Reading a minibinder's interface with an AbiEi family antitoxin domain

The target is a type IV toxin-antitoxin system AbiEi family antitoxin domain-containing protein from Gammaproteobacteria: MKSTSDSILRRIRAKQRGWVFTPKDFLDIAPRNTVGVTLLRLVEKGIIRKIGHGIYDFPVKHSKLGTLSANPDAIARAIASKKGDTIRPGGAQLANQLGFDDQVSATPSYIVSGVSRQKTIANYPIKFSHSKFMNNIPLNPNVIKVLNALNHIGKDHITEDMVQKSKKILSQRDKAQLKKILNQLPDWMIYVVLKIIGK

The starting binder has 82 residues: SIEREVIGMFRSVGELALFLFFFEEVAEERGIDPRQVDRIEDAFDAGDYERMVRLMRRQLRKVGVPAMEFARASAREIRRLR

The predicted pose of the binder on its target:
Amino acid sequence: MKSTSDSILRRIRAKQRGWVFTPKDFLDIAPRNTVGVTLLRLVEKGIIRKIGHGIYDFPVKHSKLGTLSANPDAIARAIASKKGDTIRPGGAQLANQLGFDDQVSATPSYIVSGVSRQKTIANYPIKFSHSKFMNNIPLNPNVIKVLNALNHIGKDHITEDMVQKSKKILSQRDKAQLKKILNQLPDWMIYVVLKIIGK
Amino acid sequence: SIEREVIGMFRSVGELALFLFFFEEVAEERGIDPRQVDRIEDAFDAGDYERMVRLMRRQLRKVGVPAMEFARASAREIRRLR
Repeated sequence: MKSTSDSILRRIRAKQRGWVFTPKDFLDIAPRNTVGVTLLRLVEKGIIRKIGHGIYDFPVKHSKLGTLSANPDAIARAIASKKGDTIRPGGAQLANQLGFDDQVSATPSYIVSGVSRQKTIANYPIKFSHSKFMNNIPLNPNVIKVLNALNHIGKDHITEDMVQKSKKILSQRDKAQLKKILNQLPDWMIYVVLKIIGK
Repeated sequence: SIEREVIGMFRSVGELALFLFFFEEVAEERGIDPRQVDRIEDAFDAGDYERMVRLMRRQLRKVGVPAMEFARASAREIRRLR
């Protein structure tokens, strides 16, 4: 029978370098206290790196550049997981994915199911925003994406091209859902959505 | 101070991290506001351990957990792991 430490280390190696993780990722192996002690000892041995309280990685090592910084998206996912939150790319990233915007934000932001907050980990600022479009009504995935992307773009910057792209992305079922929730949207967004769901 | 007394129960920053893990377990069980837990974690990461303990004590009081008993029990368990 393998020890708790061996089982935890095996999972870390199987996930490969670059994985950012929390004690929650090992609770099927051992209780939280035992996992916490094990991870602390692995940090002391230099096998893993502590990024912040309860946030660790198996660092990527480069032959010329040395130990690389952890991936910011991976850090954000680990923080959200630690809190039991679901996480999605923020409105800026969604707008880029949907073709509304070519820019990538310098400060990463994420949409989470939990409360809005900012954290700085290893001098890296990360913004978490509660989405009014995620948790109050069970919305179809593409409806959530479009609404958050439009909210990021803002009322003064919506173009006809964005409306046409939204029409193409959204199914008839999606458009029916939008019609049902019109009165829950900001006024400016109602006008945009009416264009999207119209002919 | 009470905060210094609590901090003095632990030998290292690593042991304070374990103490904070025990608190997080209580916080989940008792429904402590996640934003308050974030403030406590931020204090730990900033090295402000007195603030960390002060904020913990405040939250433990709200949910009826005697803070010094919690600290002593945590310290005993951590000593067993040394």

The target's site includes a nonpolar patch (P23, G36, V37, L40), a loop carrying H53, and many basic residues (R32, R41, K50, K82, K83, R117, K119). All structures and outcomes here are computed, not measured. Each trial makes three swaps in the binder and is compared with the parent sequence, the best design so far.

Trial 1. What is the expected effect of A17→L/E25→L/E28→K? Binder A17 grazes target H53, E25 grazes target R32 and N33, and E28 forms a salt bridge with that arginine.

Result: Binding is expected to diminish, so the parent stays. The variant cannot be placed reliably on the target. Lysine may repel target R32, though either leucine could also contribute.

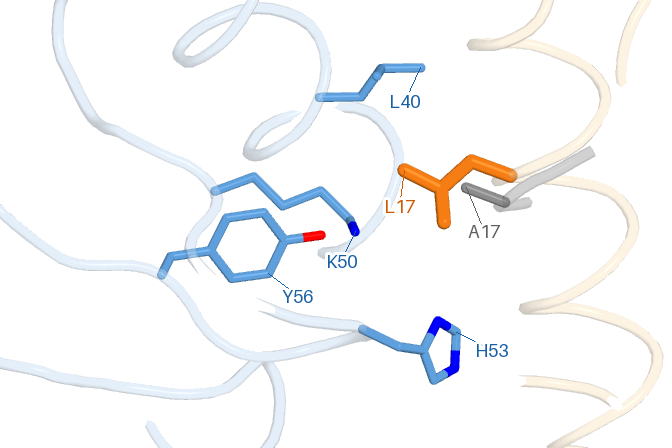
A17→L near target L40, K50, H53 and Y56, with the old side chain gray, the new one orange and target residues blue. Here and below, any dashes link polar atoms that lie close in one sampled model; the text goes by what most predictions agree on, which may be fewer bonds.

Trial 2. Is A17→P/F22→I/E25→Q a gain, a loss or a wash? Binder F22 rests against target N33, while A17 and E25 make only the light contacts just described.

Result: A predicted gain, and this becomes the parent sequence. Q25 lies against target R32 and hydrogen-bonds to N33, whereas P17 and I22 touch the target only lightly. The amide's contacts may outweigh a new approach of like charges, binder R82 and target R41.

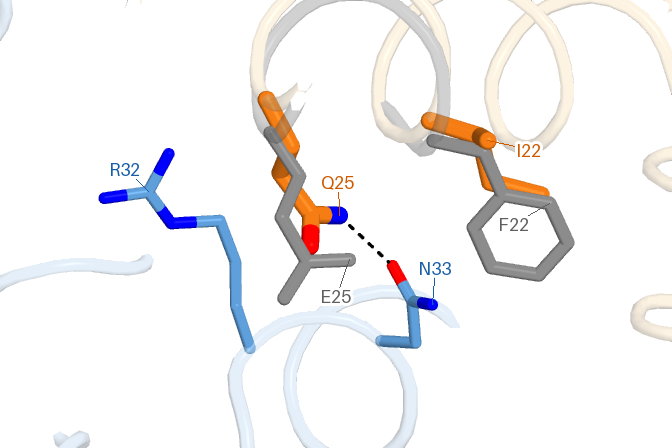
E25→Q and F22→I beside target R32 and N33.

Trial 3. Should F44→I/D45→E/E77→P be adopted or avoided? Binder F44 leans on target H53, D45 hydrogen-bonds to that histidine's backbone, and E77 brushes target N33.

Result: Avoided, since predicted binding drops sharply. No dependable bound structure emerges. Proline may disturb the binder's fifth helix, and isoleucine may cover the histidine less well than a ring.

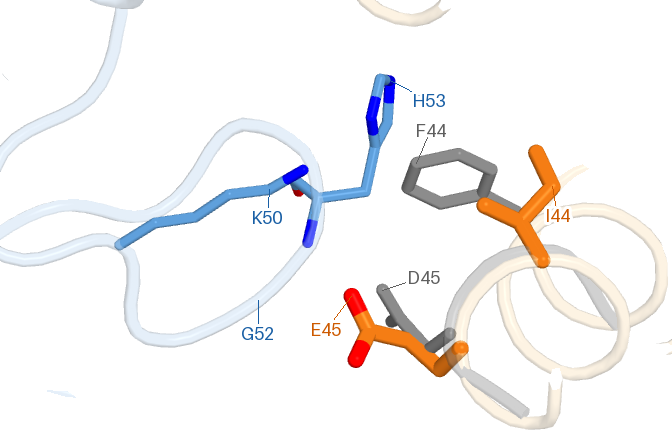
D45→E and F44→I, overlaid on the parent's pose, with target K50, G52 and H53.

Trial 4. Is the binder better or worse after L18→A/F21→D/D45→E? Binder L18 covers target G36, V37 and L40, F21 nestles against target P23, G36, H53 and G54, and D45 bonds to the H53 backbone.

Result: It is predicted to bind about the same, and the parent stays. Nonpolar packing shrinks, but D21 and E45 form salt bridges with target R32 and K50, respectively. These and other new charge pairs may offset the loss.

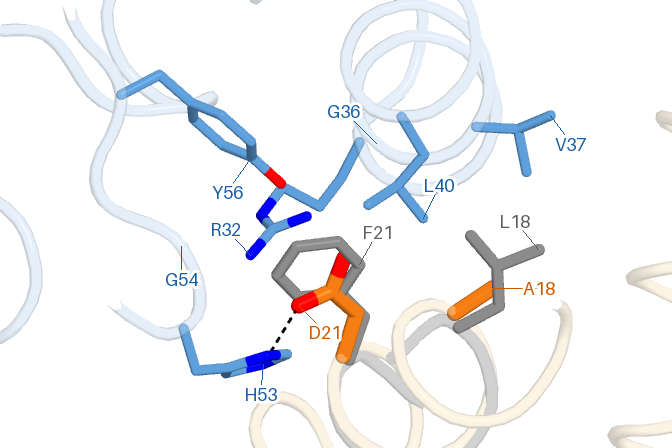
F21→D and L18→A among target R32, G36, V37, L40 and H53.

Trial 5. Is I22→T/E24→Q/V37→Q cause for worry or for hope? Binder I22 skims target N33, E24 hydrogen-bonds to target H53, and binder V37 just reaches target K83.

Result: Worry, as binding is predicted to worsen. T22 and Q37 gain hydrogen bonds to target N33 and K83, but binder positions 24 and 25 lose theirs. The new bonds apparently do not repay what is given up.

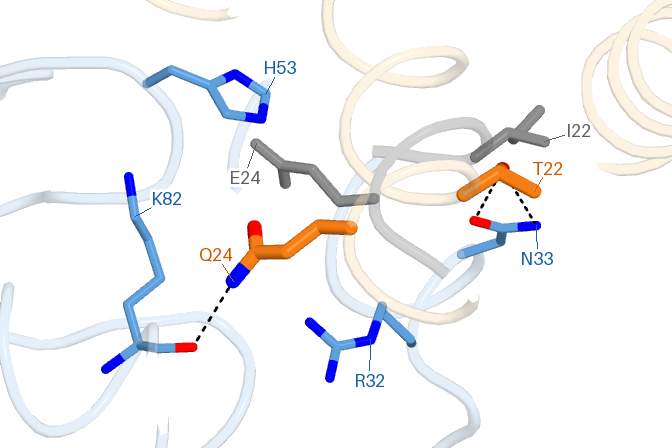
E24→Q and I22→T with target R32, N33, H53 and K82.

Trial 6. Is L20→Y/E28→Y/L81→E affinity-enhancing, affinity-reducing or neutral? Binder L20 sits against target H53, E28 pairs with target R32, and L81 lies on target N33 and V37.

Result: Strongly affinity-reducing in the prediction. The bound arrangement is uncertain, but losing a salt bridge and putting a charge beside a valine are plausible costs.

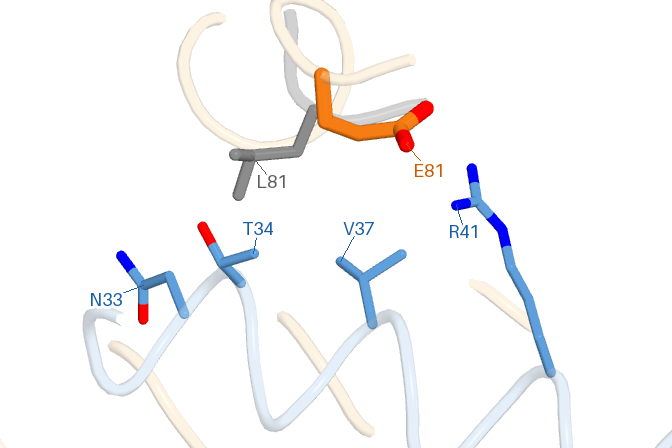
L81→E, overlaid on the parent's pose, with target N33, T34, V37 and R41.

Trial 7. What should we expect from L20→V/E41→A/E77→Q? Binder L20 and E41 both press on target H53, E41 also bridges to target K82, K83 and K119, and E77 grazes target N33.

Result: Binding is expected to diminish greatly, with no trustworthy placement. Alanine cannot pair with the lysines, a likely cause, although the swaps are not tested separately.

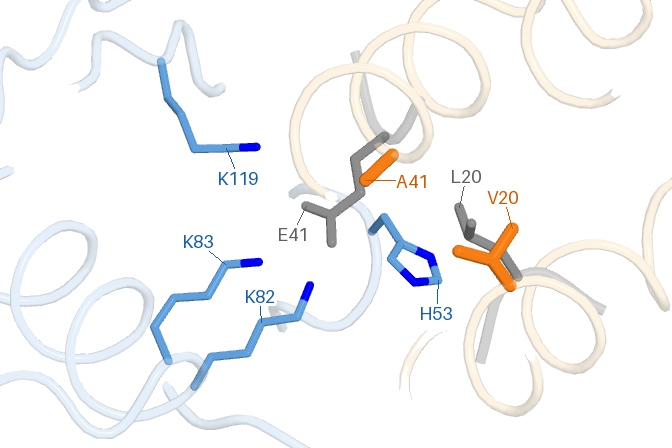
E41→A and L20→V with target H53, K82, K83 and K119.

Trial 8. Gain, loss or wash for P17→Q/Q25→H/D38→Y? Binder P17 brushes target K50 and H53, Q25 contacts target R32 and N33, and D38 forms salt bridges with target K83 and R117.

Result: A large predicted gain, and all three swaps enter the parent sequence. Q17 hydrogen-bonds to target K50 and Y56, H25 rests on and hydrogen-bonds to target R32, and Y38 lies against target K83, V115 and R117. Binder E41 adds a bridge to R117, while D45 loses its bond to the target backbone. Tyrosine may suit the long carbon stems of basic side chains, and glutamine offers polar reach that proline lacks, but no swap can claim the credit alone.

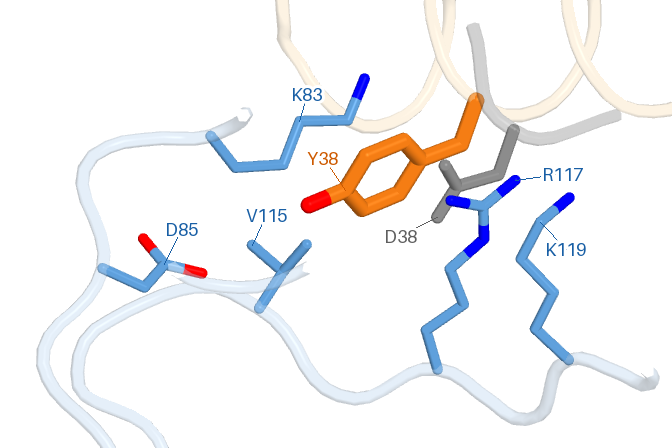
D38→Y among target K83, D85, V115, R117 and K119.

Trial 9. Should we take up or avoid Q17→I/V37→F/E77→H? Binder Q17 bonds to target K50 and Y56, while binder V37 and E77 lightly touch target K83 and N33, respectively.

Result: Avoid it, because modelled binding falls steeply. The variant has no reliable position, perhaps partly because isoleucine cannot supply glutamine's hydrogen bonds.

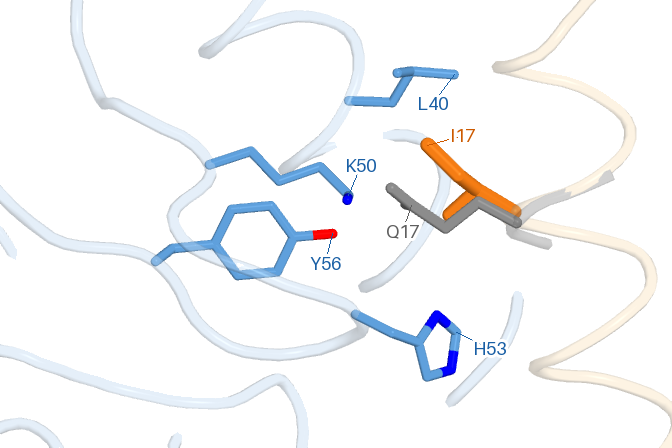
Q17→I near target L40, K50, H53 and Y56.

Trial 10. How does F21→M/E24→R/D45→T compare with the parent? Binder F21 sits among target P23, G36, H53 and G54, E24 bonds to H53, and D45 now pairs with target K119.

Result: It is predicted to bind far worse, and its contacts are unresolved. Removing two acids and adding an arginine probably suits this basic surface poorly.

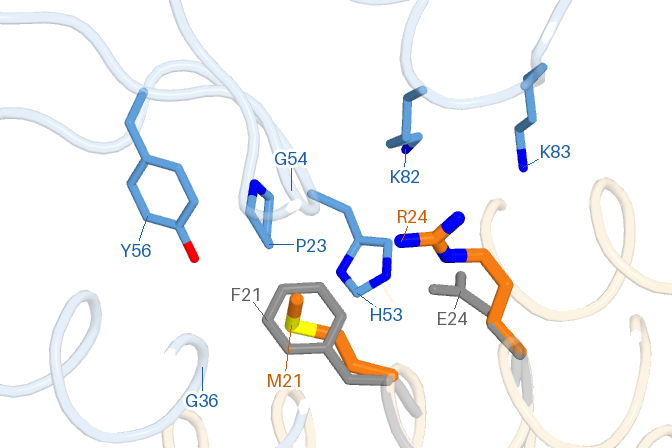
F21→M and E24→R, overlaid on the parent's pose, with target P23, G36, H53 and K82.

Trial 11. Should Q17→Y/L20→H/D42→W concern or encourage us? Binder Q17 bonds to target K50 and Y56, L20 leans on target H53, and D42 bridges to target R117 and K119.

Result: It should concern us, as predicted binding is much worse. No convincing complex forms in the model. The rings may crowd the interface, and tryptophan gives up the charge pairing.

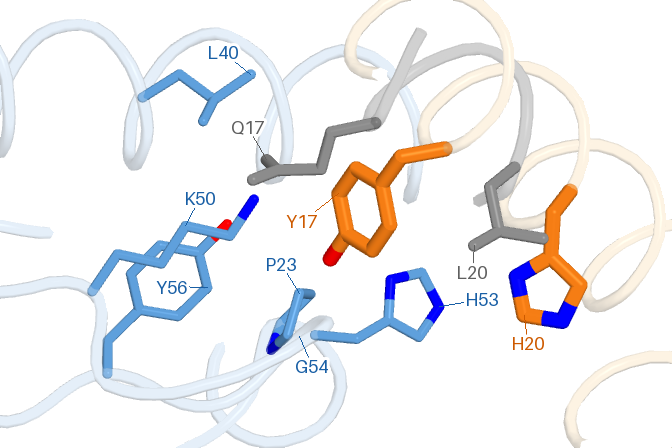
Q17→Y and L20→H with target L40, K50, H53 and Y56.

Trial 12. How would you classify L18→V/F21→Q/D45→P? Binder L18 and F21 cover the target's nonpolar patch, and D45 pairs with target K119.

Result: Strongly affinity-reducing, as computed, with no secure placement. Nonpolar packing is probably lost without the compensating charges of trial 4, and proline may strain the third helix.

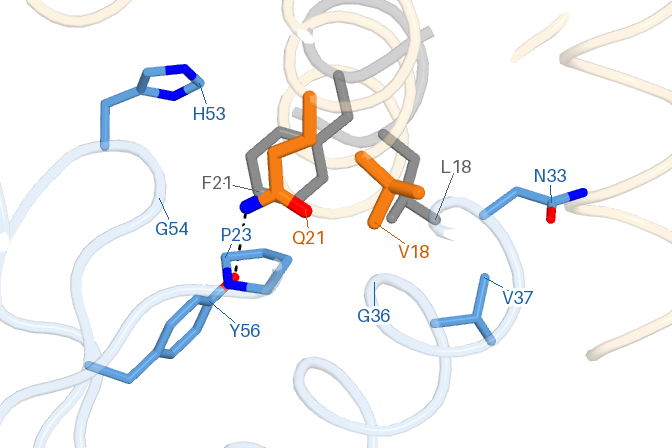
F21→Q and L18→V with target P23, G36, V37 and H53.

Trial 13. What effect is expected from F21→L/Y38→G/L81→S? Binder F21 spans target P23, G36, H53 and G54, and Y38 covers target K83, V115 and R117. Binder L81 rests on target N33 and V37, with a backbone hydrogen bond to R41.

Result: Binding is expected to weaken greatly. L21 keeps only the packing against target H53, G38 makes a backbone hydrogen bond to target R117, and S81 merely skims the surface. The smaller residues probably leave too much uncovered.

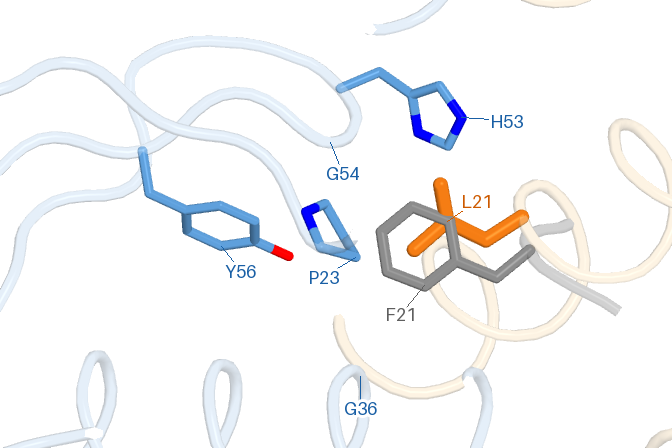
F21→L among target P23, G36, H53, G54 and Y56.

Trial 14. Does F21→M/I22→V/L81→Y gain, lose or break even? Binder F21 and L81 start with those same contacts, and I22 now lies against target N33.

Result: A large predicted loss. Y81 adds packing and a hydrogen bond to target T34, but M21 retains only target P23, V22 scarcely reaches target N33, and binder R82 loses contacts with target V37 and R41. These losses seem to outweigh the addition.

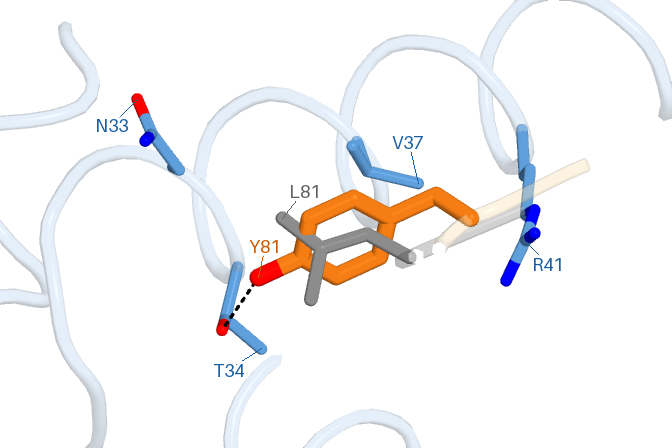
L81→Y beside target N33, T34, V37 and R41.

Trial 15. Is L18→I/L20→F/E41→I one to keep or avoid? Binder L18 covers target G36, V37 and L40, L20 and E41 touch target H53, and E41 bridges to target K82, K83, R117 and K119.

Result: One to avoid, with far weaker predicted binding and no credible bound structure. As in trial 7, losing the acid is a likely cause, but binder L20 changes both times too.

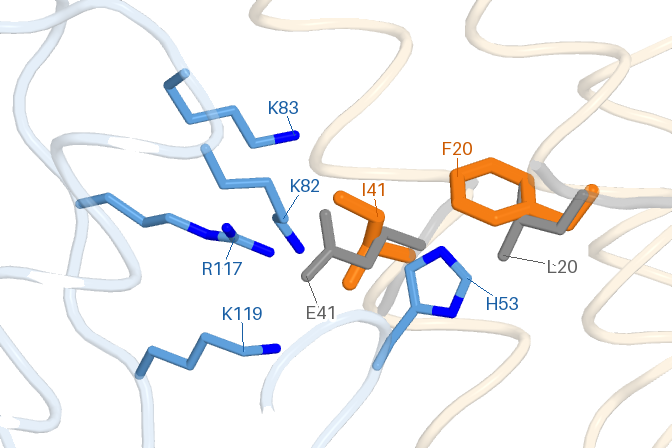
E41→I and L20→F, overlaid on the parent's pose, with target H53, K82, K83, R117 and K119.

The best design comes from trial 8 and is predicted to bind far better than the start, with a confidently modelled interface. It carries A17→Q/F22→I/E25→H/D38→Y: SIEREVIGMFRSVGELQLFLFIFEHVAEERGIDPRQVYRIEDAFDAGDYERMVRLMRRQLRKVGVPAMEFARASAREIRRLR

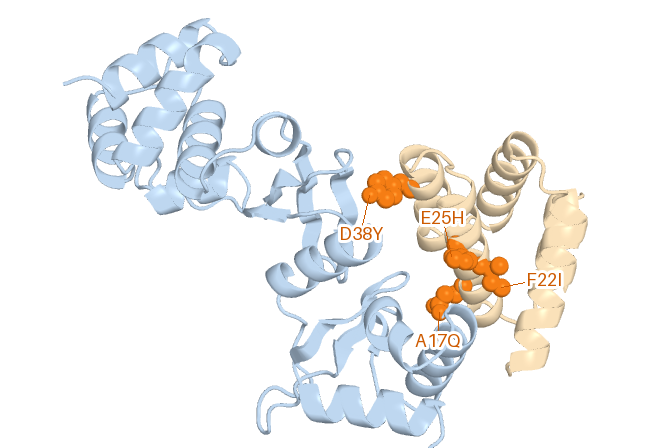
The final complex, with the target pale blue, the binder pale orange and side chains that differ from the start as orange spheres.

Because swaps always come in groups, the preferences at single positions are inferences. On the binder's second helix, the predictions favor nonpolar L18 and aromatic F21 over the nonpolar patch, L20 and E24 against target H53, and I22 on target N33. They also favor hydrogen-bonding side chains at 17 and 25, facing target K50, Y56 and R32. On the third helix, they favor acids at 41, 42 and 45 for the basic cluster, with tyrosine at 38 lying across it. Near the binder's end, they favor leucine at 81 against target V37.

The predictions argue against positive charges at binder 24 or 28, large hydrophobic residues at 17, proline at 45 or 77, and replacing L20, E41 or L81. Giving up F21 breaks even only in a variant that gains salt bridges, so the safer choice is to keep both the packing and the charge pairs.